# A nanobody against a bacterial DUF2914 domain

The starting design was a nanobody that sat across the strands and adjoining loops of its target, a bacterial DUF2914 domain-containing protein, using all three CDRs and part of its framework. All structures here were computed rather than measured, and each change in binding reflects how a structure prediction model rated that variant's interface.

Target sequence: MRVEEIGEAVEVIALFHSGRLSPLKFRWRENVYRVMRIQGGWTTDEGLTRYHHFAVVAEGPDVYELSYNERGHDWRIEKVSLVG

Starting nanobody: EVQLVESGGGLVQAGGSLRLSCAASGFISSSDIFYWYRQAPGKEREWVAAILSPDNTMYADSVKGRFTISRDNSKNTVYLQMNSLKPEDTAVYYCNVVRFGGGGMLTFYWGQGTQVTVSS

Predicted starting complex, target first:
């Protein structure tokens, strides 16, 4: 099990439903990942900016942390937990 | 904090079955992911199975169709049912939990392992 800190911009297709934000797919380094499960979520604040974080699982057992900037409406991939 | 204790390992003939248990102490969250890993002598530890929820499981290709991971929340225990065992399944098997939430994202806990030996 290895965690890598990334901190890169990513493109995300997300859903707002019943007041809840959910990432559905993201593109990172020329690969497209379908979010099969949102394992957890939390928020952080930096000054006046709120970030929504999601621990997501795609088709494999690896875990990806995505963040959504509530002010800028942009997404980043912050960390990955690699099984292998 | 979580402590994990594996059990159920032993010696079995090829084609046989074993059920491994991973007993977790402390609080277990619905967001915790449990993994089984194994390490054969002289090899690197490798992933075997994951359980994200009772109905969401994943397996390494080498064990698909033979191994089943499951979870009993009432006992805070994760299982690995191993059927059709082969000599190449011989390894120390480790349970691992990955926890999310709070300020402590991606916290890992490991058990001490249980030996599985499959004789030909």
């Amino acid at each position: 099990m290895r965690v890598e800190e990334i901190g890169e911009a990513v493109e995300v297709i997300a859903l707002f439903h019943s007041g809840r934000l959910s990432p559905l797919k993201f593109r990172w380094r020329e690969n497209v990942y379908r979010v099969m499960r949102i394992q957890g979520g939390w928020t952080t604040d930096e000054g006046l900016t709120r970030y929504h974080h999601f621990a997501v699982v795609a088709e494999g057992p690896d875990v990806y942390e995505l963040s959504y900037n509530e002010r800028g409406h942009d997404w980043r991939i912050e960390k990955v937990s690699l099984v292998g | 904090e979580v402590q994990l204790v594996e059990s159920g390992g032993g010696l079995v003939q090829a084609g046989g079955s074993l059920r491994l248990s991973c007993a977790a102490s402390g609080f277990i969250s619905s967001s915790d992911i449990f993994y089984w890993y194994r390490q054969a002598p002289g090899k690197e530890r490798e992933w075997v199975a994951a359980i994200l929820s009772p109905d969401n499981t994943m397996y390494a290709d080498s064990v698909k169709g033979r191994f089943t991971i499951s979870r009993d929340n009432s006992k805070n225990t994760v299982y690995l049912q191993m059927n059709s065992l082969k000599p190449e399944d011989t390894a120390v098997y480790y349970c691992n939990v990955v926890r999310f939430g709070g300020g402590g994202m991606l916290t890992f806990y490991w058990g001490q392992g249980t030996q599985v030996t499959v004789s030909s």

Residues are numbered sequentially along each chain, not by an antibody scheme. The target's Gln39 was a focal point, hydrogen-bonded to the backbone of nanobody residues Ser31 and Leu52 and flanked by the nanobody's Ile33 and Phe100. The nanobody's Tyr35, Tyr37, Trp47 and Met58 together covered the target loop residues Met1, Gly60, Pro61 and Val83. Its Val98, Leu106, Phe108 and Trp110 gathered around the target's Met1 and Val3.

Each candidate carried one substitution in the baseline, the best design up to that point.

## CDR2 and CDR3 against the strands

Changing Leu52 to Gly in CDR2 was predicted to impair binding severely. The leucine had rested against the target's Arg37 and Val57 while its backbone bonded to Gln39, and without it the nanobody could not be placed reliably. Glycine removes that packing and loosens the backbone, so both kinds of contact may have suffered.

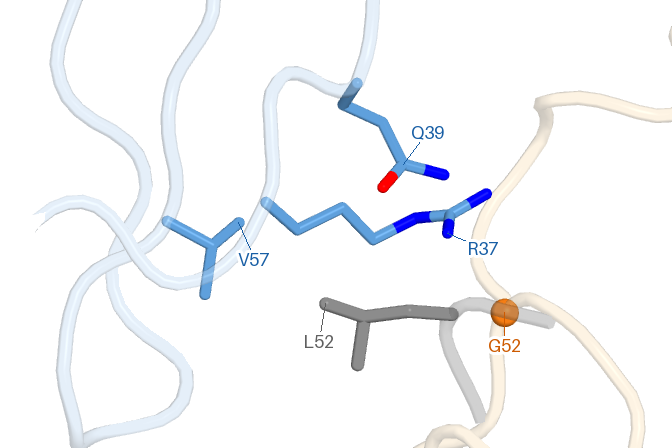
Leu52 to Gly, laid onto the baseline pose, with the old side chain in gray, the new residue in orange, and target residues Arg37, Gln39 and Val57 in blue. Dashes in these pictures mark polar contacts in a single prediction; the discussion ignores those that don't recur across predictions.

Phe100 to Trp, in CDR3, gave a poorer predicted binder. Phenylalanine had fitted against the target's Gln39, Ala55 and Val63, whereas the tryptophan candidate had no dependable pose. The larger ring system was probably hard to accommodate there.

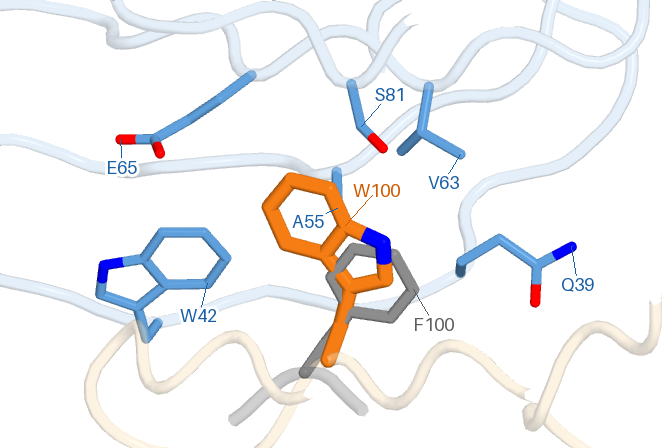
Phe100 to Trp, with target residues including Gln39, Trp42, Ala55 and Val63.

Further along CDR3, Met105 to Gly was predicted to improve binding and became the baseline. Methionine had only grazed the target's Lys79, and glycine made similarly faint contact with Trp42, Glu65 and Lys79. The clearer changes were nearby: the nanobody's Phe100 exchanged target Val63 for Gly40, and its Leu106 left target Val3 for Val63 and Val80. Glycine's flexibility may have let the loop settle better onto the strands.

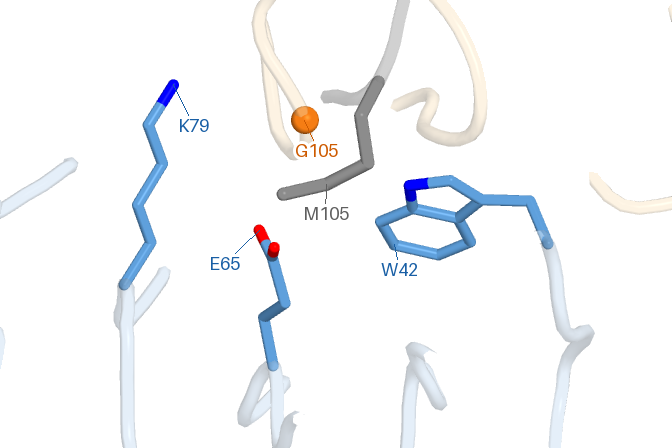
Met105 to Gly, with target residues Trp42, Glu65 and Lys79.

Ser53 to Glu, in CDR2, was expected to hurt badly. Serine had scarcely reached the target's Arg37, while glutamate lay against it and formed a salt bridge. That pairing looks favorable, so the contacts did not explain the result.

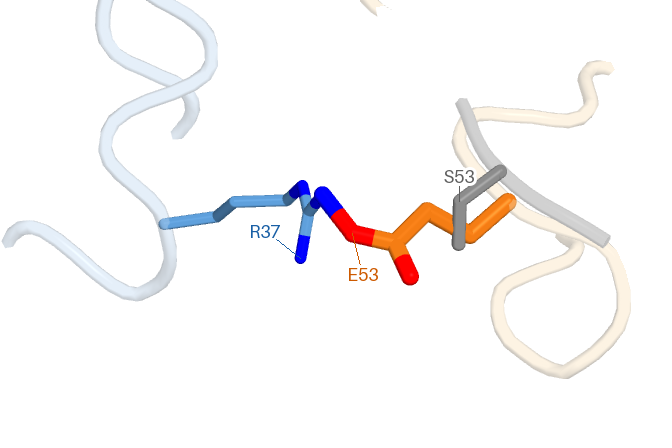
Ser53 to Glu, beside the target's Arg37.

Leu52 to Tyr left predicted binding essentially unchanged and was not kept. Tyrosine preserved the packing against target Arg37 and Val57 and the backbone bond to Gln39, and also leaned on Gln39. Elsewhere, the nanobody's Ile33 gained target Val63 and its Leu106 lost target Val80. Leucine apparently already supplied the bulk that this position needed.

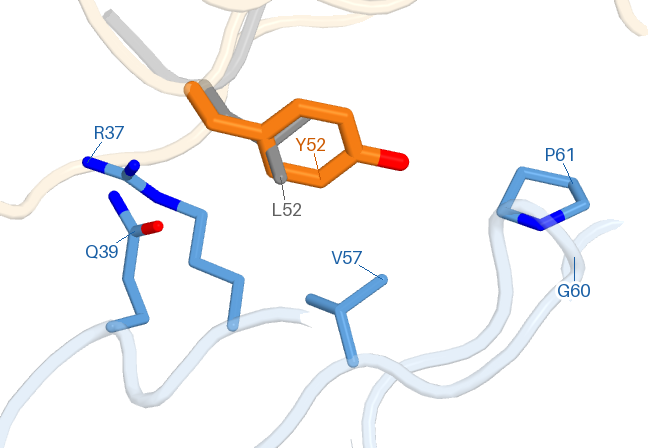
Leu52 to Tyr, with target residues including Arg37, Gln39 and Val57.

## Around the target's loops and N-terminus

In CDR1, Tyr35 to Phe was predicted to destabilize the complex greatly. Tyrosine had nestled among the target's Met1, Pro61 and Val83 and hydrogen-bonded to the Pro61 backbone. With phenylalanine, no convincing arrangement emerged. Since the two differ only by a hydroxyl, that hydrogen bond was probably an important anchor.

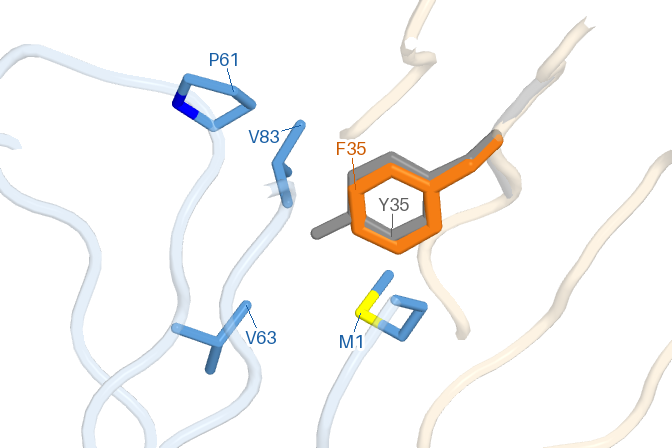
Tyr35 to Phe, laid onto the baseline pose, with target residues Met1, Pro61, Val63 and Val83.

Phe108 to His, in CDR3, produced a better predicted binder and was carried forward alongside Gly105. Both rings lay against the target's Val3, and the only other difference was that the nanobody's Val98 lost contact with target Met1. A smaller, more polar ring may have suited the spot, but the contacts offered no clear reason.

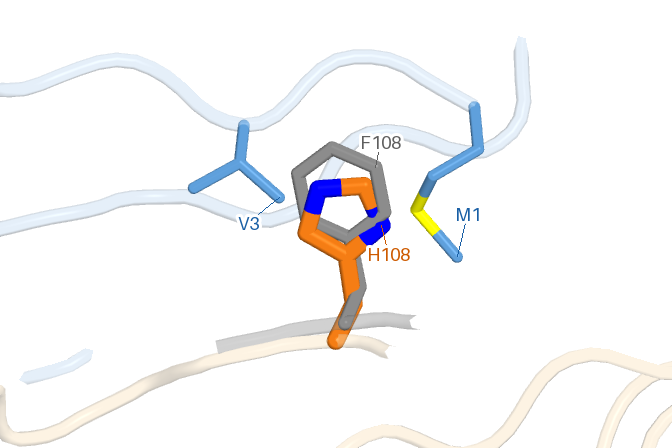
Phe108 to His, with target residues Met1 and Val3.

A large loss of binding was predicted for Met58 to Ser in CDR2. Methionine had covered the target's Gly60 and Pro61, whereas serine hardly reached Pro61. The nanobody's Leu52 also lost target Arg37, and its Leu106 lost a backbone bond to target Glu65, although its His108 gained a hydrogen bond to target Ser81. A short polar side chain seemed unable to replace methionine's long nonpolar surface against this loop.

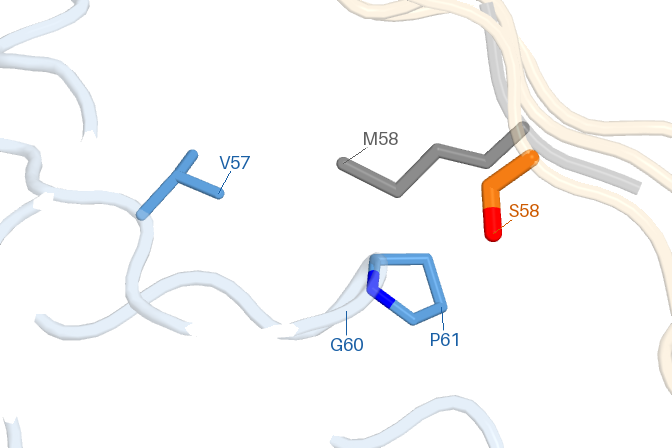
Met58 to Ser, with target residues Val57, Gly60 and Pro61.

## Along the target's Gln39 and Trp42

Ile33 to Trp, in CDR1, was predicted to impair binding sharply. Isoleucine had sat against the target's Gln39, and the tryptophan candidate could not be positioned with confidence. With several nanobody residues converging on that glutamine, there was probably little room for an indole.

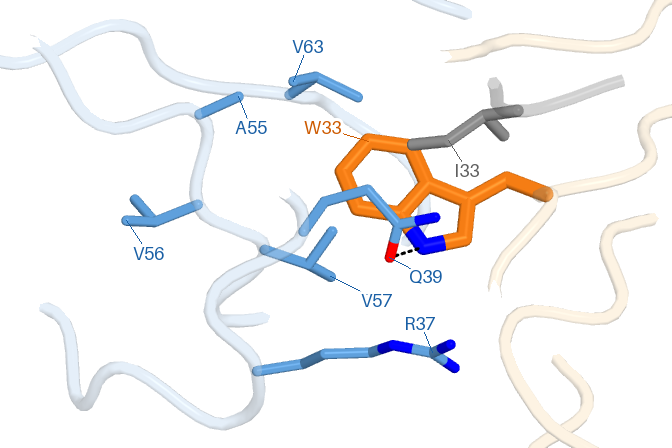
Ile33 to Trp, with target residues including Gln39, Val57 and Val63.

Changing Gly102 to Pro in CDR3 was expected to help, and it joined Gly105 and His108 in the baseline. Glycine had made no consistent contact, but proline lay against the target's Trp42. The backbone of the nanobody's Gly101 gained a hydrogen bond to the same tryptophan, and its Val98 regained target Met1. Proline rings pack well on aromatic side chains, and the stiffer backbone may also have held the loop in a useful shape.

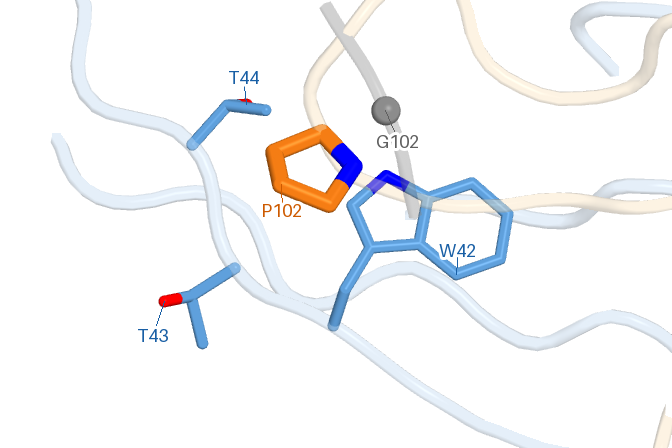
Gly102 to Pro, with target residues Trp42, Thr43 and Thr44.

## Beside the target's Pro61 loop

Asn56 to Arg, in CDR2, made no appreciable difference to predicted binding, so the baseline stood. Asparagine had only brushed the target's Arg37, while arginine reached target Met36 and hydrogen-bonded to the backbone of Ala58 and Glu59. The nanobody's Tyr37, Ser53 and Phe100 also gained contacts, but its Tyr35 and Val98 lost target Met1 and its Leu52 lost target Arg37. The gains and losses may simply have cancelled.

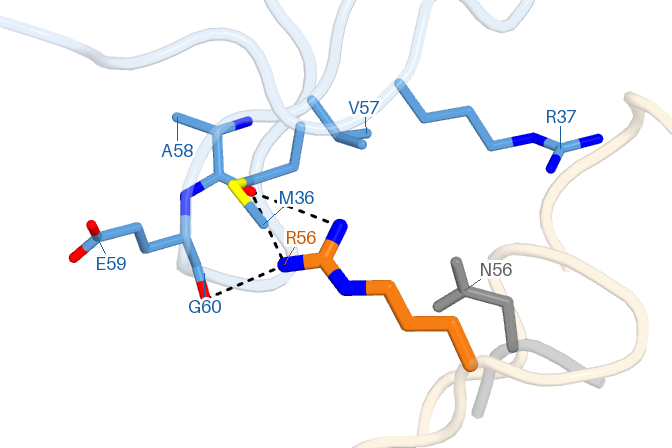
Asn56 to Arg, with target residues including Met36, Arg37, Ala58 and Glu59.

The candidate with Tyr35 to Ile was a much poorer predicted binder. Tyrosine's packing against target Met1, Pro61 and Val83, and its bond to the Pro61 backbone, gave way to an uncertain pose. Like phenylalanine, isoleucine is hydrophobic but lacks a hydroxyl, which again suggested that nonpolar contact alone was insufficient.

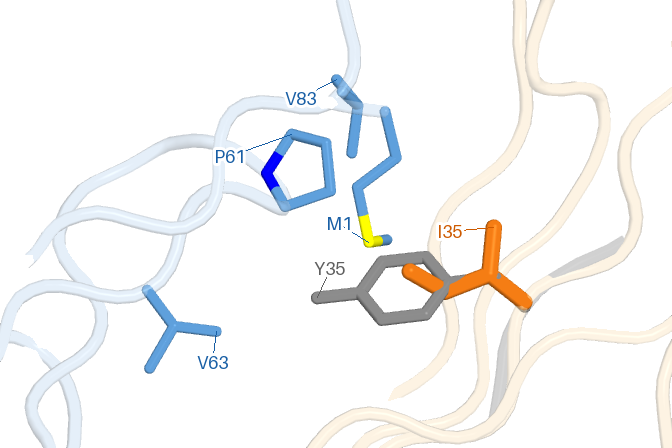
Tyr35 to Ile, laid onto the baseline pose, with target residues Met1, Pro61, Val63 and Val83.

## The middle of CDR3

Leu106 to Tyr was predicted to destabilize the complex markedly. Leucine had lain among the target's Val63, Glu65, Lys79 and Val80, with its backbone bonded to Glu65 and Lys79. Tyrosine kept Val63 and Lys79 and reached target Ser81, to which both it and the nanobody's His108 hydrogen-bonded. However, both backbone bonds disappeared, as did the contacts of nanobody Gly101 and Pro102 with target Trp42 and of nanobody Val98 with target Met1. The longer side chain probably displaced the loop.

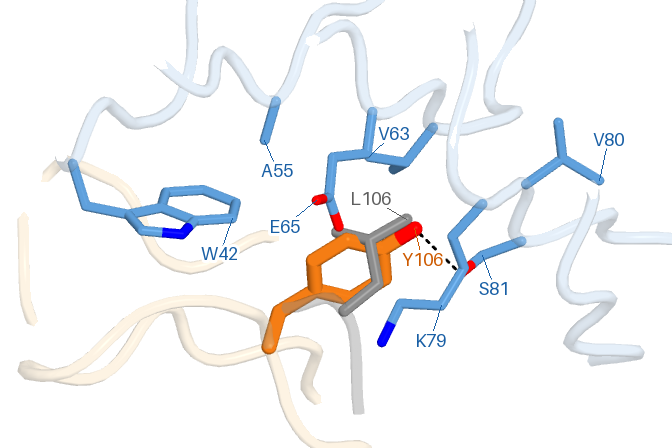
Leu106 to Tyr, with target residues including Val63, Glu65, Lys79, Val80 and Ser81.

Gly101 to Ser was expected to hurt. Glycine's backbone had hydrogen-bonded to the target's Trp42, whereas serine made only glancing contact with it. The bond may have depended on a close approach or a backbone conformation that is easier without a side chain.

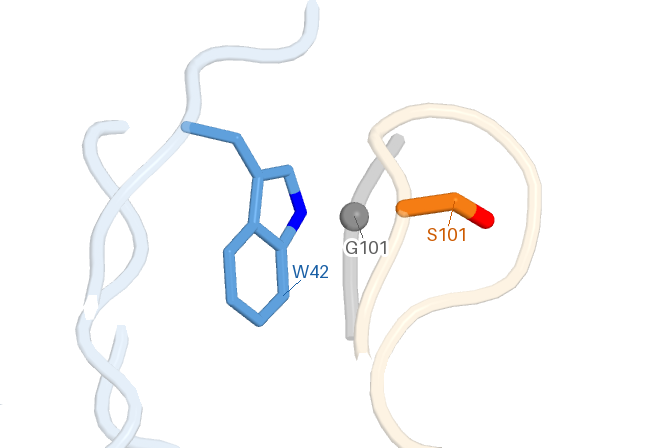
Gly101 to Ser, beside the target's Trp42.

## CDR2 and CDR1 near the target's Arg37 and Gln39

Ser53 to Glu, now made in the baseline carrying Pro102 and His108, was again predicted to impair binding severely. Serine had lightly touched the target's Arg37. This time the nanobody adopted a different pose, with glutamate forming a salt bridge to target Lys25 and resting against target Arg34. In neither background did a new charge pair translate into better predicted binding.

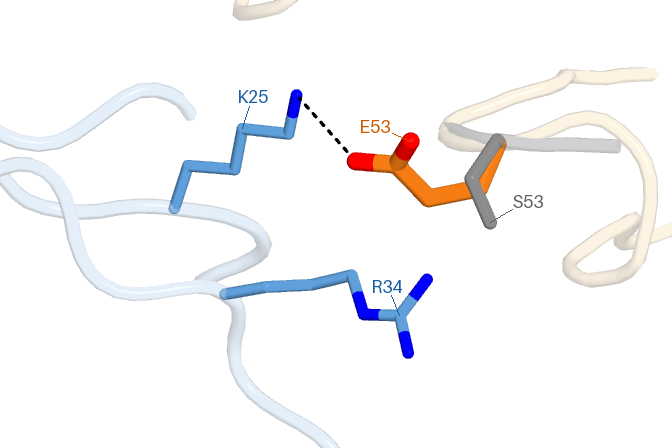
Ser53 to Glu, with the baseline nanobody laid onto the candidate's pose, beside target residues Lys25 and Arg34.

Ile33 to Pro yielded a far poorer predicted binder. Isoleucine had packed against the target's Gln39, and with proline no reliable pose was found. Proline has less reach and no backbone NH, so it may have distorted CDR1. Together with the tryptophan result, this suggested a position sensitive to shape.

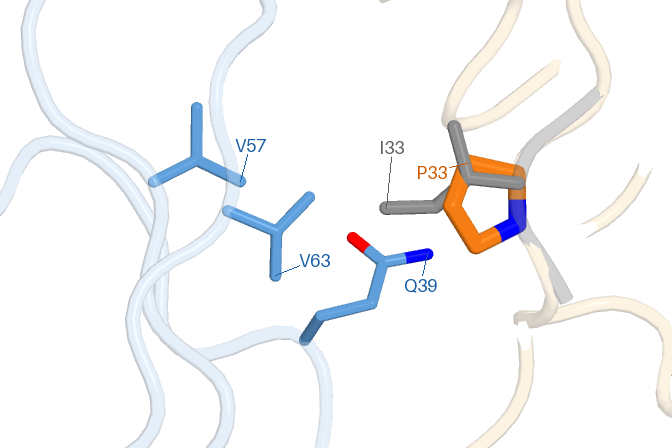
Ile33 to Pro, laid onto the baseline pose, with target residues Gln39, Val57 and Val63.

## The whole interface

The best design combined Met105 to Gly, Phe108 to His and Gly102 to Pro, all in CDR3. It was a far better predicted binder than the starting nanobody, and its interface was modelled with confidence.

Final nanobody: EVQLVESGGGLVQAGGSLRLSCAASGFISSSDIFYWYRQAPGKEREWVAAILSPDNTMYADSVKGRFTISRDNSKNTVYLQMNSLKPEDTAVYYCNVVRFGPGGGLTHYWGQGTQVTVSS

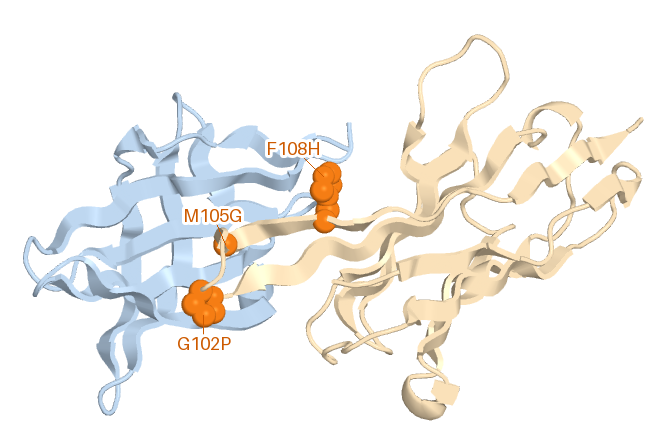
The final complex, with the target in pale blue, the nanobody in pale orange, and side chains that differ from the start as orange spheres.

The predictions favored keeping the nanobody's CDR1 and CDR2 anchors: tyrosine at 35 to bond with the target's Pro61 backbone, isoleucine at 33 against target Gln39, a substantial side chain such as leucine or tyrosine at 52 over target Arg37 and Val57, and methionine's nonpolar reach at 58. Framework residues Tyr37, Trp47 and Trp110 also covered the target's loops, but were never varied.

In CDR3, they favored a loop lying close along the strands, with phenylalanine at 100, glycine at 101 and 105, proline at 102 against target Trp42, leucine at 106 and histidine at 108. In that arrangement, the backbone of nanobody residues Gly101, Gly104 and Leu106 made hydrogen bonds across the target's Trp42, Lys79 and Glu65. The predictions argued against larger aromatics at nanobody positions 33, 100 and 106, proline at 33, loss of the hydroxyl at 35, trimming 52 or 58, serine at 101, and glutamate at 53, even where it found a salt bridge.